Designing a minibinder against a Corynebacterium DoxX family protein

A lysine stood out at the edge of the site, a positive charge at the start of a largely hydrophobic helix. It belonged to the target, a DoxX family protein from Corynebacterium, which faced an 80-residue, three-helix minibinder. All structures and binding outcomes here were computed predictions, not measurements.

Target sequence: MSSDKARWGLTTLYTVAGFGHFVTPKPFEEIVPTYAPGTARFWNYLSGAGELGTAALLAAPNNKANKYGGLISAALLLAVWPGNFESVRQRLDRPWTEQIGWIARLPLQLPMIHASWKIWKGTTD

Starting binder: FYRRVLKLIRLGLRAGRSILDEIDAAQGKEYSSPIDVFFDDFFDTLISVVDSALDYLDRNGGSEEIEYHLMRIVVALLAP

Backbone model:
Amino acid sequence: MSSDKARWGLTTLYTVAGFGHFVTPKPFEEIVPTYAPGTARFWNYLSGAGELGTAALLAAPNNKANKYGGLISAALLLAVWPGNFESVRQRLDRPWTEQIGWIARLPLQLPMIHASWKIWKGTTD
Amino acid sequence: FYRRVLKLIRLGLRAGRSILDEIDAAQGKEYSSPIDVFFDDFFDTLISVVDSALDYLDRNGGSEEIEYHLMRIVVALLAP
């Protein structure tokens, strides 16, 4: 039996965060890296839509949907990971109490990427 | 406003935690993988952070500015 915890955990996280992008966009806009083209609002809404779509795929009662949900989840995490490094780099001179959340995000993404990849590889067609 | 959003996040995270607990009951805890442990710990941590933020606001009162700063902390941990 593949781990349903990873699938439902990711589904929950993407659902909560995805709706957060639309309900309270301002804190999420602050995460958008400075090197991103366009407006932070655009990237916020795009990310939110992508996260909700990923959640729907992972929640669906369809093995193909779950498999591709895992792939898309891994792709999203890898795509935003460089922006997270940039955010930490920009805050190196800040007090450690402000930095801890940003630093904590970096190692937390590795298990999430690993779990997403296992769903992609572990889900049969 | 942000206090209400924090309550909604807590509700969603608690619902997710409940689902993970039901999976544990169905499969038995003795079969937990390192990935399963990670999600358990991560959800517990997120819920604890949100509970602490809400408790702070309830005990000390808050302005929209204080609520926003607490929301930023939660968003930093929650956003992928």
């Amino acid at each position: 039996m593949s781990s349903d915890k990873a699938r439902w955990g990711l589904t929950t996280l993407y659902t909560v965060a995805g709706f957060g992008h639309f309900v309270t966009p301002k804190p999420f806009e602050e995460i958008v890296p400075t090197y991103a083209p366009g407006t932070a609002r655009f990237w916020n809404y795009l990310s939110g839509a992508g996260e909700l779509g990923t959640a729907a795929l992972l929640a669906a009662p369809n093995n193909k949907a779950n498999k591709y949900g895992g792939l898309i989840s891994a792709a999203l995490l890898l795509a935003v990971w460089p922006g997270n490094f940039e955010s930490v780099r920009q805050r190196l001179d800040r007090p450690w109490t402000e930095q801890i959340g940003w630093i904590a995000r970096l190692p937390l993404q590795l298990p999430m990427i690993h779990a997403s990849w296992k769903i992609w590889k572990g889900t049969t067609d | 406003f942000y206090r209400r959003v924090l309550k909604l996040i807590r509700l969603g995270l608690r619902a997710g935690r409940s689902i993970l607990d039901e999976i544990d009951a169905a499969q038995g805890k003795e079969y937990s993988s390192p990935i399963d442990v990670f999600f358990d710990d991560f959800f517990d941590t997120l819920i604890s952070v949100v509970d602490s933020a809400l408790d702070y606001l309830d005990r000390n009162g808050g302005s929209e500015e204080i609520e926003y700063h607490l929301m930023r902390i939660v968003v930093a941990l929650l956003a992928p």

Each variant was built on the current lead, the best design up to that point, and compared with it. Mutations always refer to the binder.

1. F1G gave a large predicted gain in binding and became the current lead. The terminal phenylalanine had rested on target T24, whereas glycine made no lasting contact. Binder V5 now reached target V23, and binder M71 moved from target T24 to P27. Removing the ring may have let its neighbours settle better.

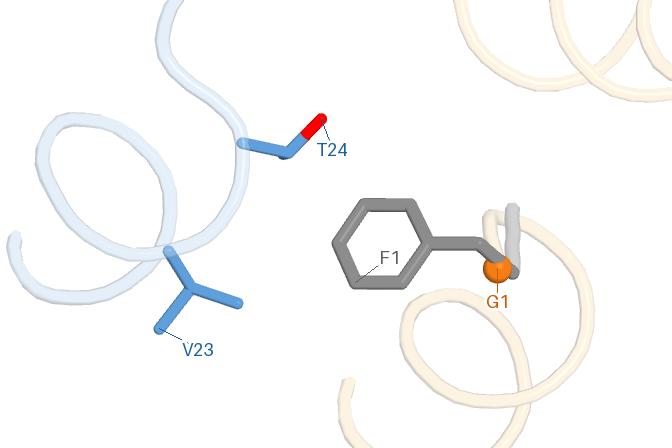
F1G beside target V23 and T24, with the old side chain gray, the new one orange and target residues blue. The close-ups each come from a single predicted structure, whose polar contacts are dashed; the discussion ignores those that don't recur across predictions.

2. F43I left predicted binding essentially unchanged and was not kept. In the second helix, phenylalanine had covered target G9, T12 and L13. Isoleucine held G9 and T12 while binder F39 picked up L13, so a smaller hydrophobic side chain apparently sufficed.

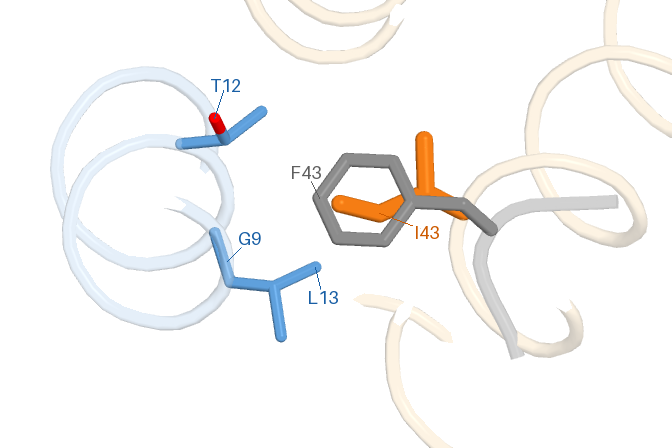
F43I with target G9, T12 and L13.

3. Together, I19R, A26K, S32D and F42K were predicted to improve binding, and all were carried forward. Binder D32, in a loop, formed a salt bridge to target K5 that serine had lacked. Binder K42 kept target L13 and traded L108 for M112, probably using its hydrocarbon stem. R19 lay against target W8 as isoleucine had, and position 26 stayed clear of the target. The bridge was a plausible contributor, but no mutation was isolated.

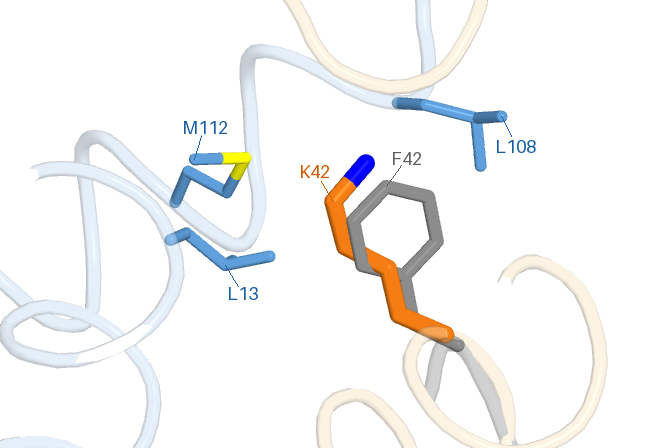
F42K with target L13, L108 and M112.

4. L20R, K42Y and L77Y brought a predicted loss and were dropped. Leucine 20 had packed against target K5; arginine added a hydrogen bond to that residue's backbone but put two positive charges together, a possible cost. Binder Y42 had the same partners as lysine, and position 77 merely grazed the target before and after.

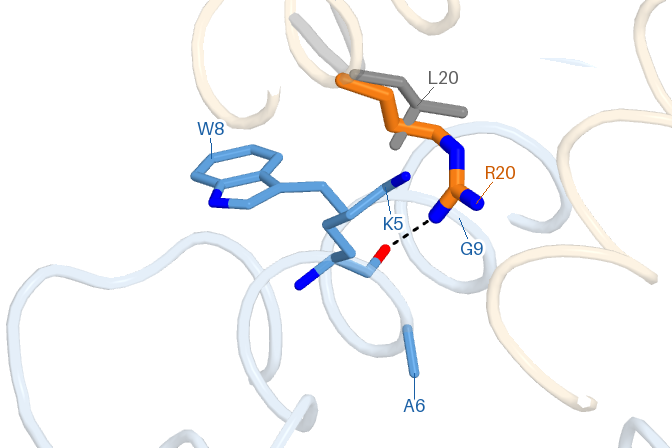
L20R with target K5, A6, W8 and G9.

5. V37R made no real difference to predicted binding, so the current lead stood. Neither side chain at this second-helix position engaged the target, which probably explained the tolerance for a new charge.

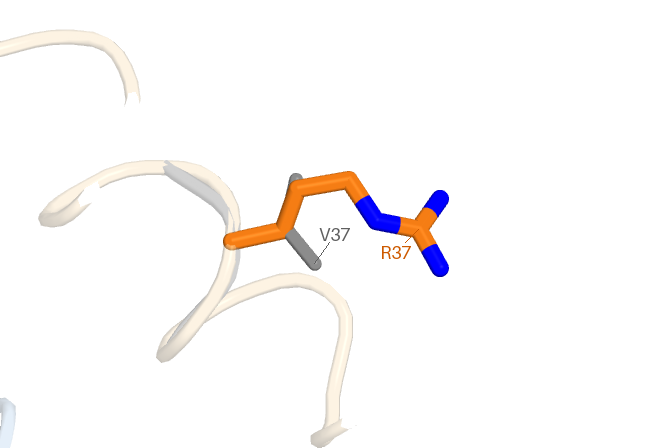
V37R, with no target residue near enough to be drawn.

6. I23M was predicted to impair binding and was set aside. Methionine touched target D4, K5 and W8, just as isoleucine had, although binder D36 lost its hydrogen bond to target S3. The contacts offered no clear explanation; perhaps the stiffer, branched isoleucine fitted better.

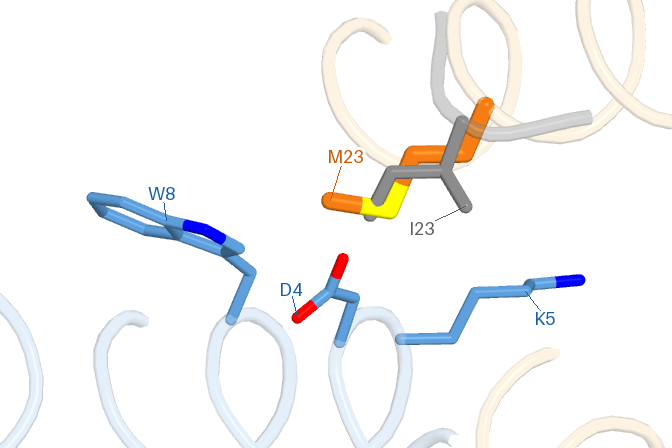
I23M with target D4, K5 and W8.

7. G16S produced a large predicted loss and was discarded. Glycine, in the first helix, had only brushed target T12. Serine pressed against it and made a hydrogen bond, but binder I23 lost target W8 and binder F39 lost target L13. Even a small side chain seemed to disturb the close approach of the helices.

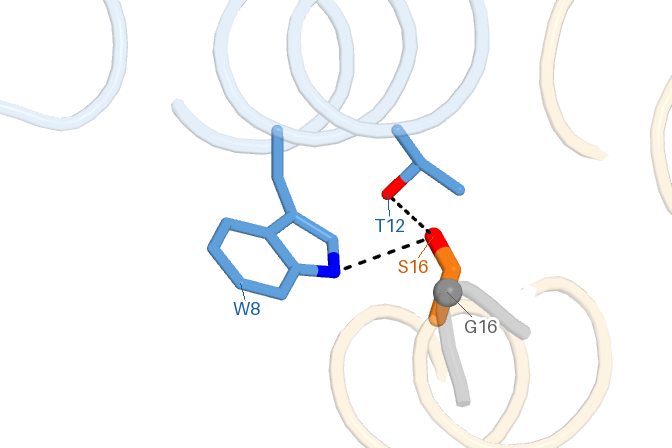
G16S with target W8 and T12.

8. The combination F39K, K42I, Y68R and L78N was predicted to impair binding severely and was not kept. Binder F39 had nestled among target A6, G9, L10, L13 and A115. Lysine left that hydrophobic patch for M1, P111 and H114, close to the like charge of K118, while binder I42 shifted to target L108 and P111. In the third helix, R68 gave up tyrosine's contacts with target P27 and E30, and N78 lost most of leucine's packing on V16 and A17. The blame could not be divided.

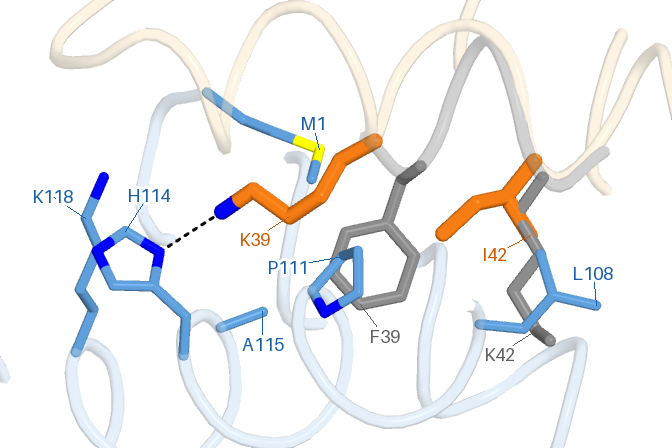
F39K and K42I, with the old binder laid onto the new pose, near target M1, L108, P111, H114, A115 and K118.

9. With D36T, predicted binding held level, and the current lead remained. Aspartate had hydrogen-bonded to target S3 and leaned on K5, which threonine scarcely reached. The binder's D32 salt bridge also vanished, while its Q27 found a hydrogen bond to target D4. These polar contacts appeared interchangeable.

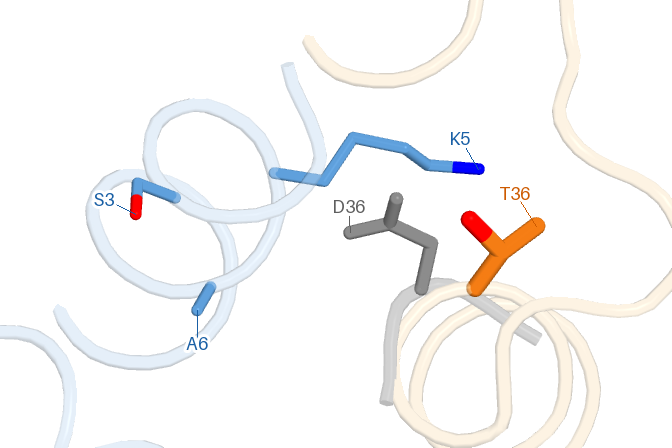
D36T with target S3, K5 and A6.

10. R19K was neutral for predicted binding and was not adopted. Both residues lay against target W8, suggesting that either long, positively charged side chain suited the aromatic ring.

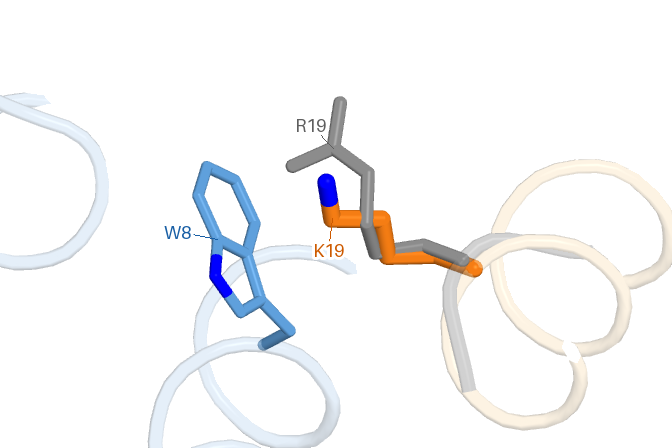
R19K with target W8.

11. A large predicted loss followed G16L, R72H and L78T, which were dropped. Leucine filled the space glycine had left, meeting target W8, G9 and T12, and binder I23 again lost W8. Histidine 72 exchanged arginine's salt bridge with target E30 for contact with W102, and threonine 78 lost leucine's packing on V16 and A17. Crowding at position 16 fitted the serine result, though any of the mutations could have contributed.

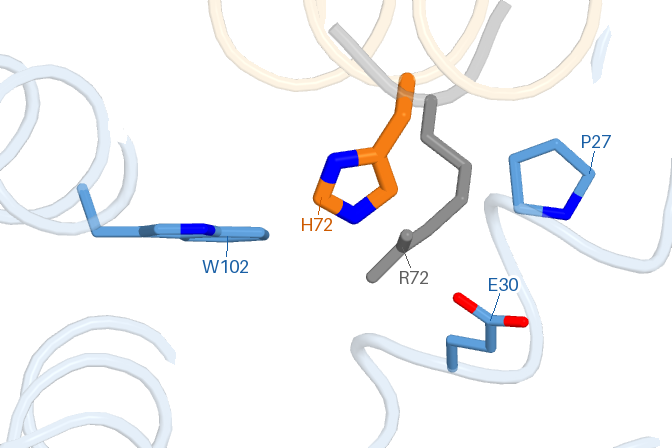
R72H with target P27, E30 and W102.

12. L46K yielded neither a predicted gain nor a loss, leaving the current lead in place. Lysine packed against target L13, which leucine had only skimmed, but binder D32 and D36 lost their polar links to the target. The effects may have cancelled.

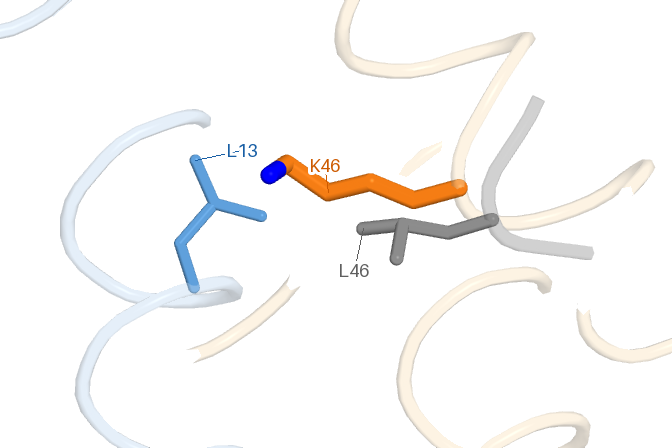
L46K with target L13.

13. Y2D, D41A and F43I were predicted to improve binding, and this variant became the current lead. Position 2 still just grazed target T24, position 41 remained out of contact, and I43 kept target G9 and T12 but released L13. Elsewhere, binder L13, L20 and F39 gained target V16, W8 and M112, respectively. F43I alone had been neutral on an earlier lead, so the gain may have come from the other mutations or from the combination.

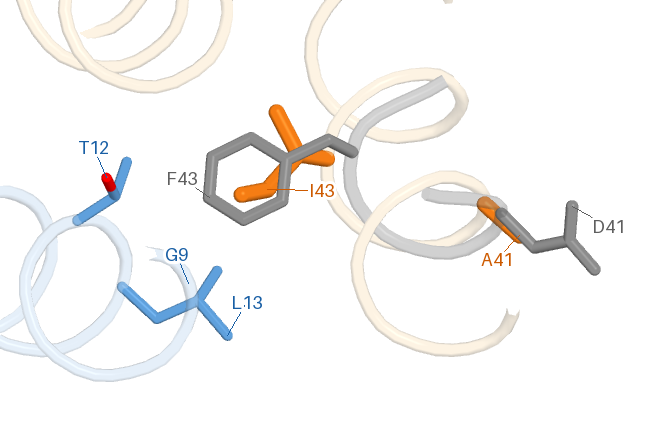
F43I and D41A with target G9, T12 and L13.

14. F39W, Y68N and P80K led to a steep predicted loss and were not retained. Tryptophan kept most of phenylalanine's patch but lost target A115. Asparagine 68 abandoned tyrosine's packing on target K26 and P27 and its hydrogen bond to E30. At the binder's tail, K80 left target E51 for Y14, L77 and N84, keeping the backbone hydrogen bond to R105. Losing the tyrosine was one plausible cause.

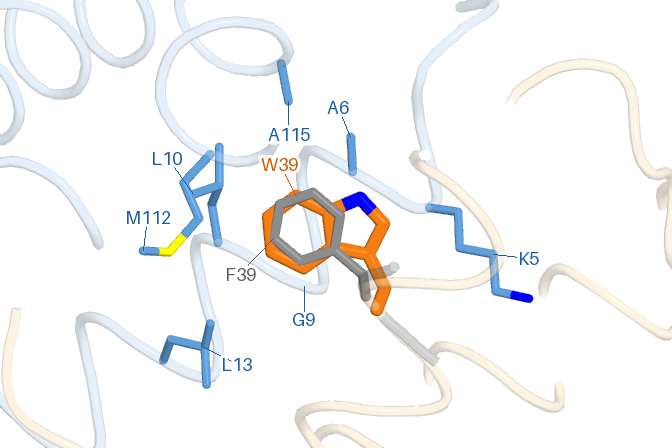
F39W with target K5, A6, G9, L10, L13, M112 and A115.

15. L13Y, F39L and K42S were predicted to impair binding sharply and were discarded. Binder Y13 touched target V16 as leucine had. Binder L39, however, left the hydrophobic patch for target M1 and P111, and S42 lost target L13 and M112. The second helix appeared to have slipped, as in variant 8, which also changed both 39 and 42.

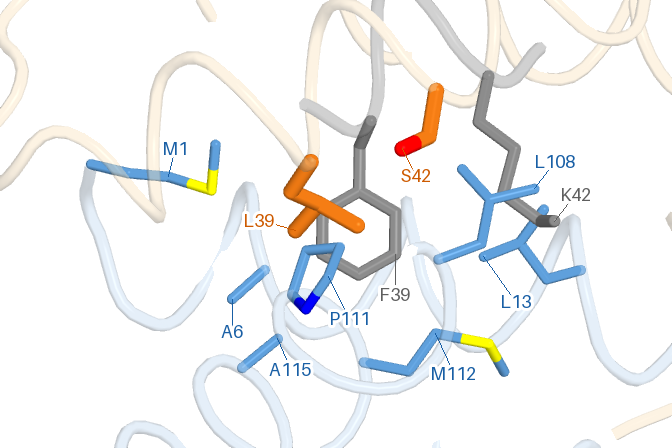
F39L and K42S with target M1, A6, L13, L108, P111, M112 and A115.

16. For F39Y, M71G, R72E and A76E, the predicted loss was large, and the current lead stayed. Tyrosine preserved phenylalanine's contacts, and glutamate 76 preserved alanine's with target W102 and R105. Glycine 71 gave up methionine's hold on target T24, while glutamate 72 replaced the salt bridge to target E30 with neighbouring negative charges. Repulsion was a likely contributor, though it was not tested alone.

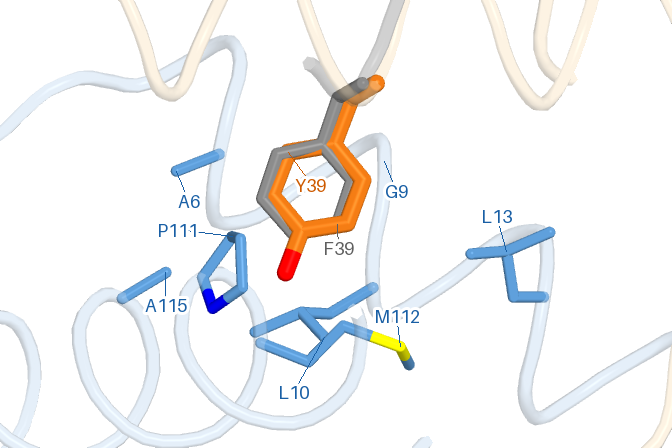
F39Y with target A6, G9, L10, L13, P111, M112 and A115.

17. I23T, I35V, D36E and I43D caused a large predicted loss and were dropped. Binder T23 kept target K5 but lost D4 and W8, and V35 kept A115 but lost H114. Binder E36 added a hydrogen bond to target S3, while D43 lost G9 and hardly reached T12. Shrinking several hydrophobic side chains and placing a charge against the target helix probably outweighed the new bond.

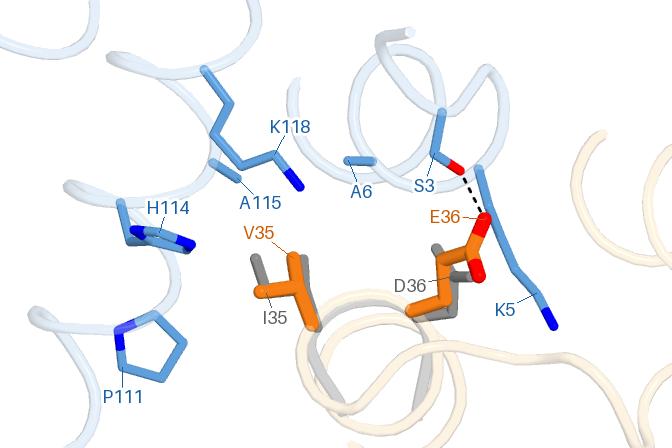
D36E and I35V with target S3, K5, A6, P111, H114, A115 and K118.

Variant 13 was the best design overall, with a confidently modelled interface and a large predicted gain over the start. It carried F1G, Y2D, I19R, A26K, S32D, D41A, F42K and F43I.

Final binder: GDRRVLKLIRLGLRAGRSRLDEIDAKQGKEYDSPIDVFFDAKIDTLISVVDSALDYLDRNGGSEEIEYHLMRIVVALLAP

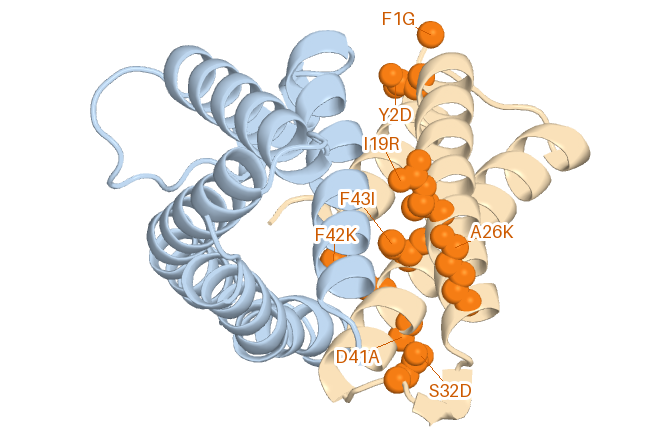
The final complex, with the target pale blue, the binder pale orange and side chains that differ from the start as orange spheres.

The predictions favored close, mostly hydrophobic packing along the target's first helix. The clearest preferences, from single mutations, were glycine over serine at binder position 16, isoleucine over methionine at 23, and glycine over phenylalanine at 1. Position 43 accepted phenylalanine or isoleucine, and 19 accepted arginine or lysine beside target W8.

Evidence from combined mutations was less direct. It favored keeping binder F39 on the patch around target G9, L10 and L13, with I35 and a long side chain at 42 nearby. In the third helix it favored Y68 and R72 facing target E30, and L78 on target V16 and A17. Acidic binder residues at 24, 32 and 40 paired with target K5 in the final model, although the bridge from 32 could be lost without a predicted penalty.

The changes to avoid, on these predictions, were added bulk at binder position 16 and, more tentatively, a positive charge at 20, a negative charge at 43 or 72, and hydrogen bonds gained at the expense of hydrophobic packing.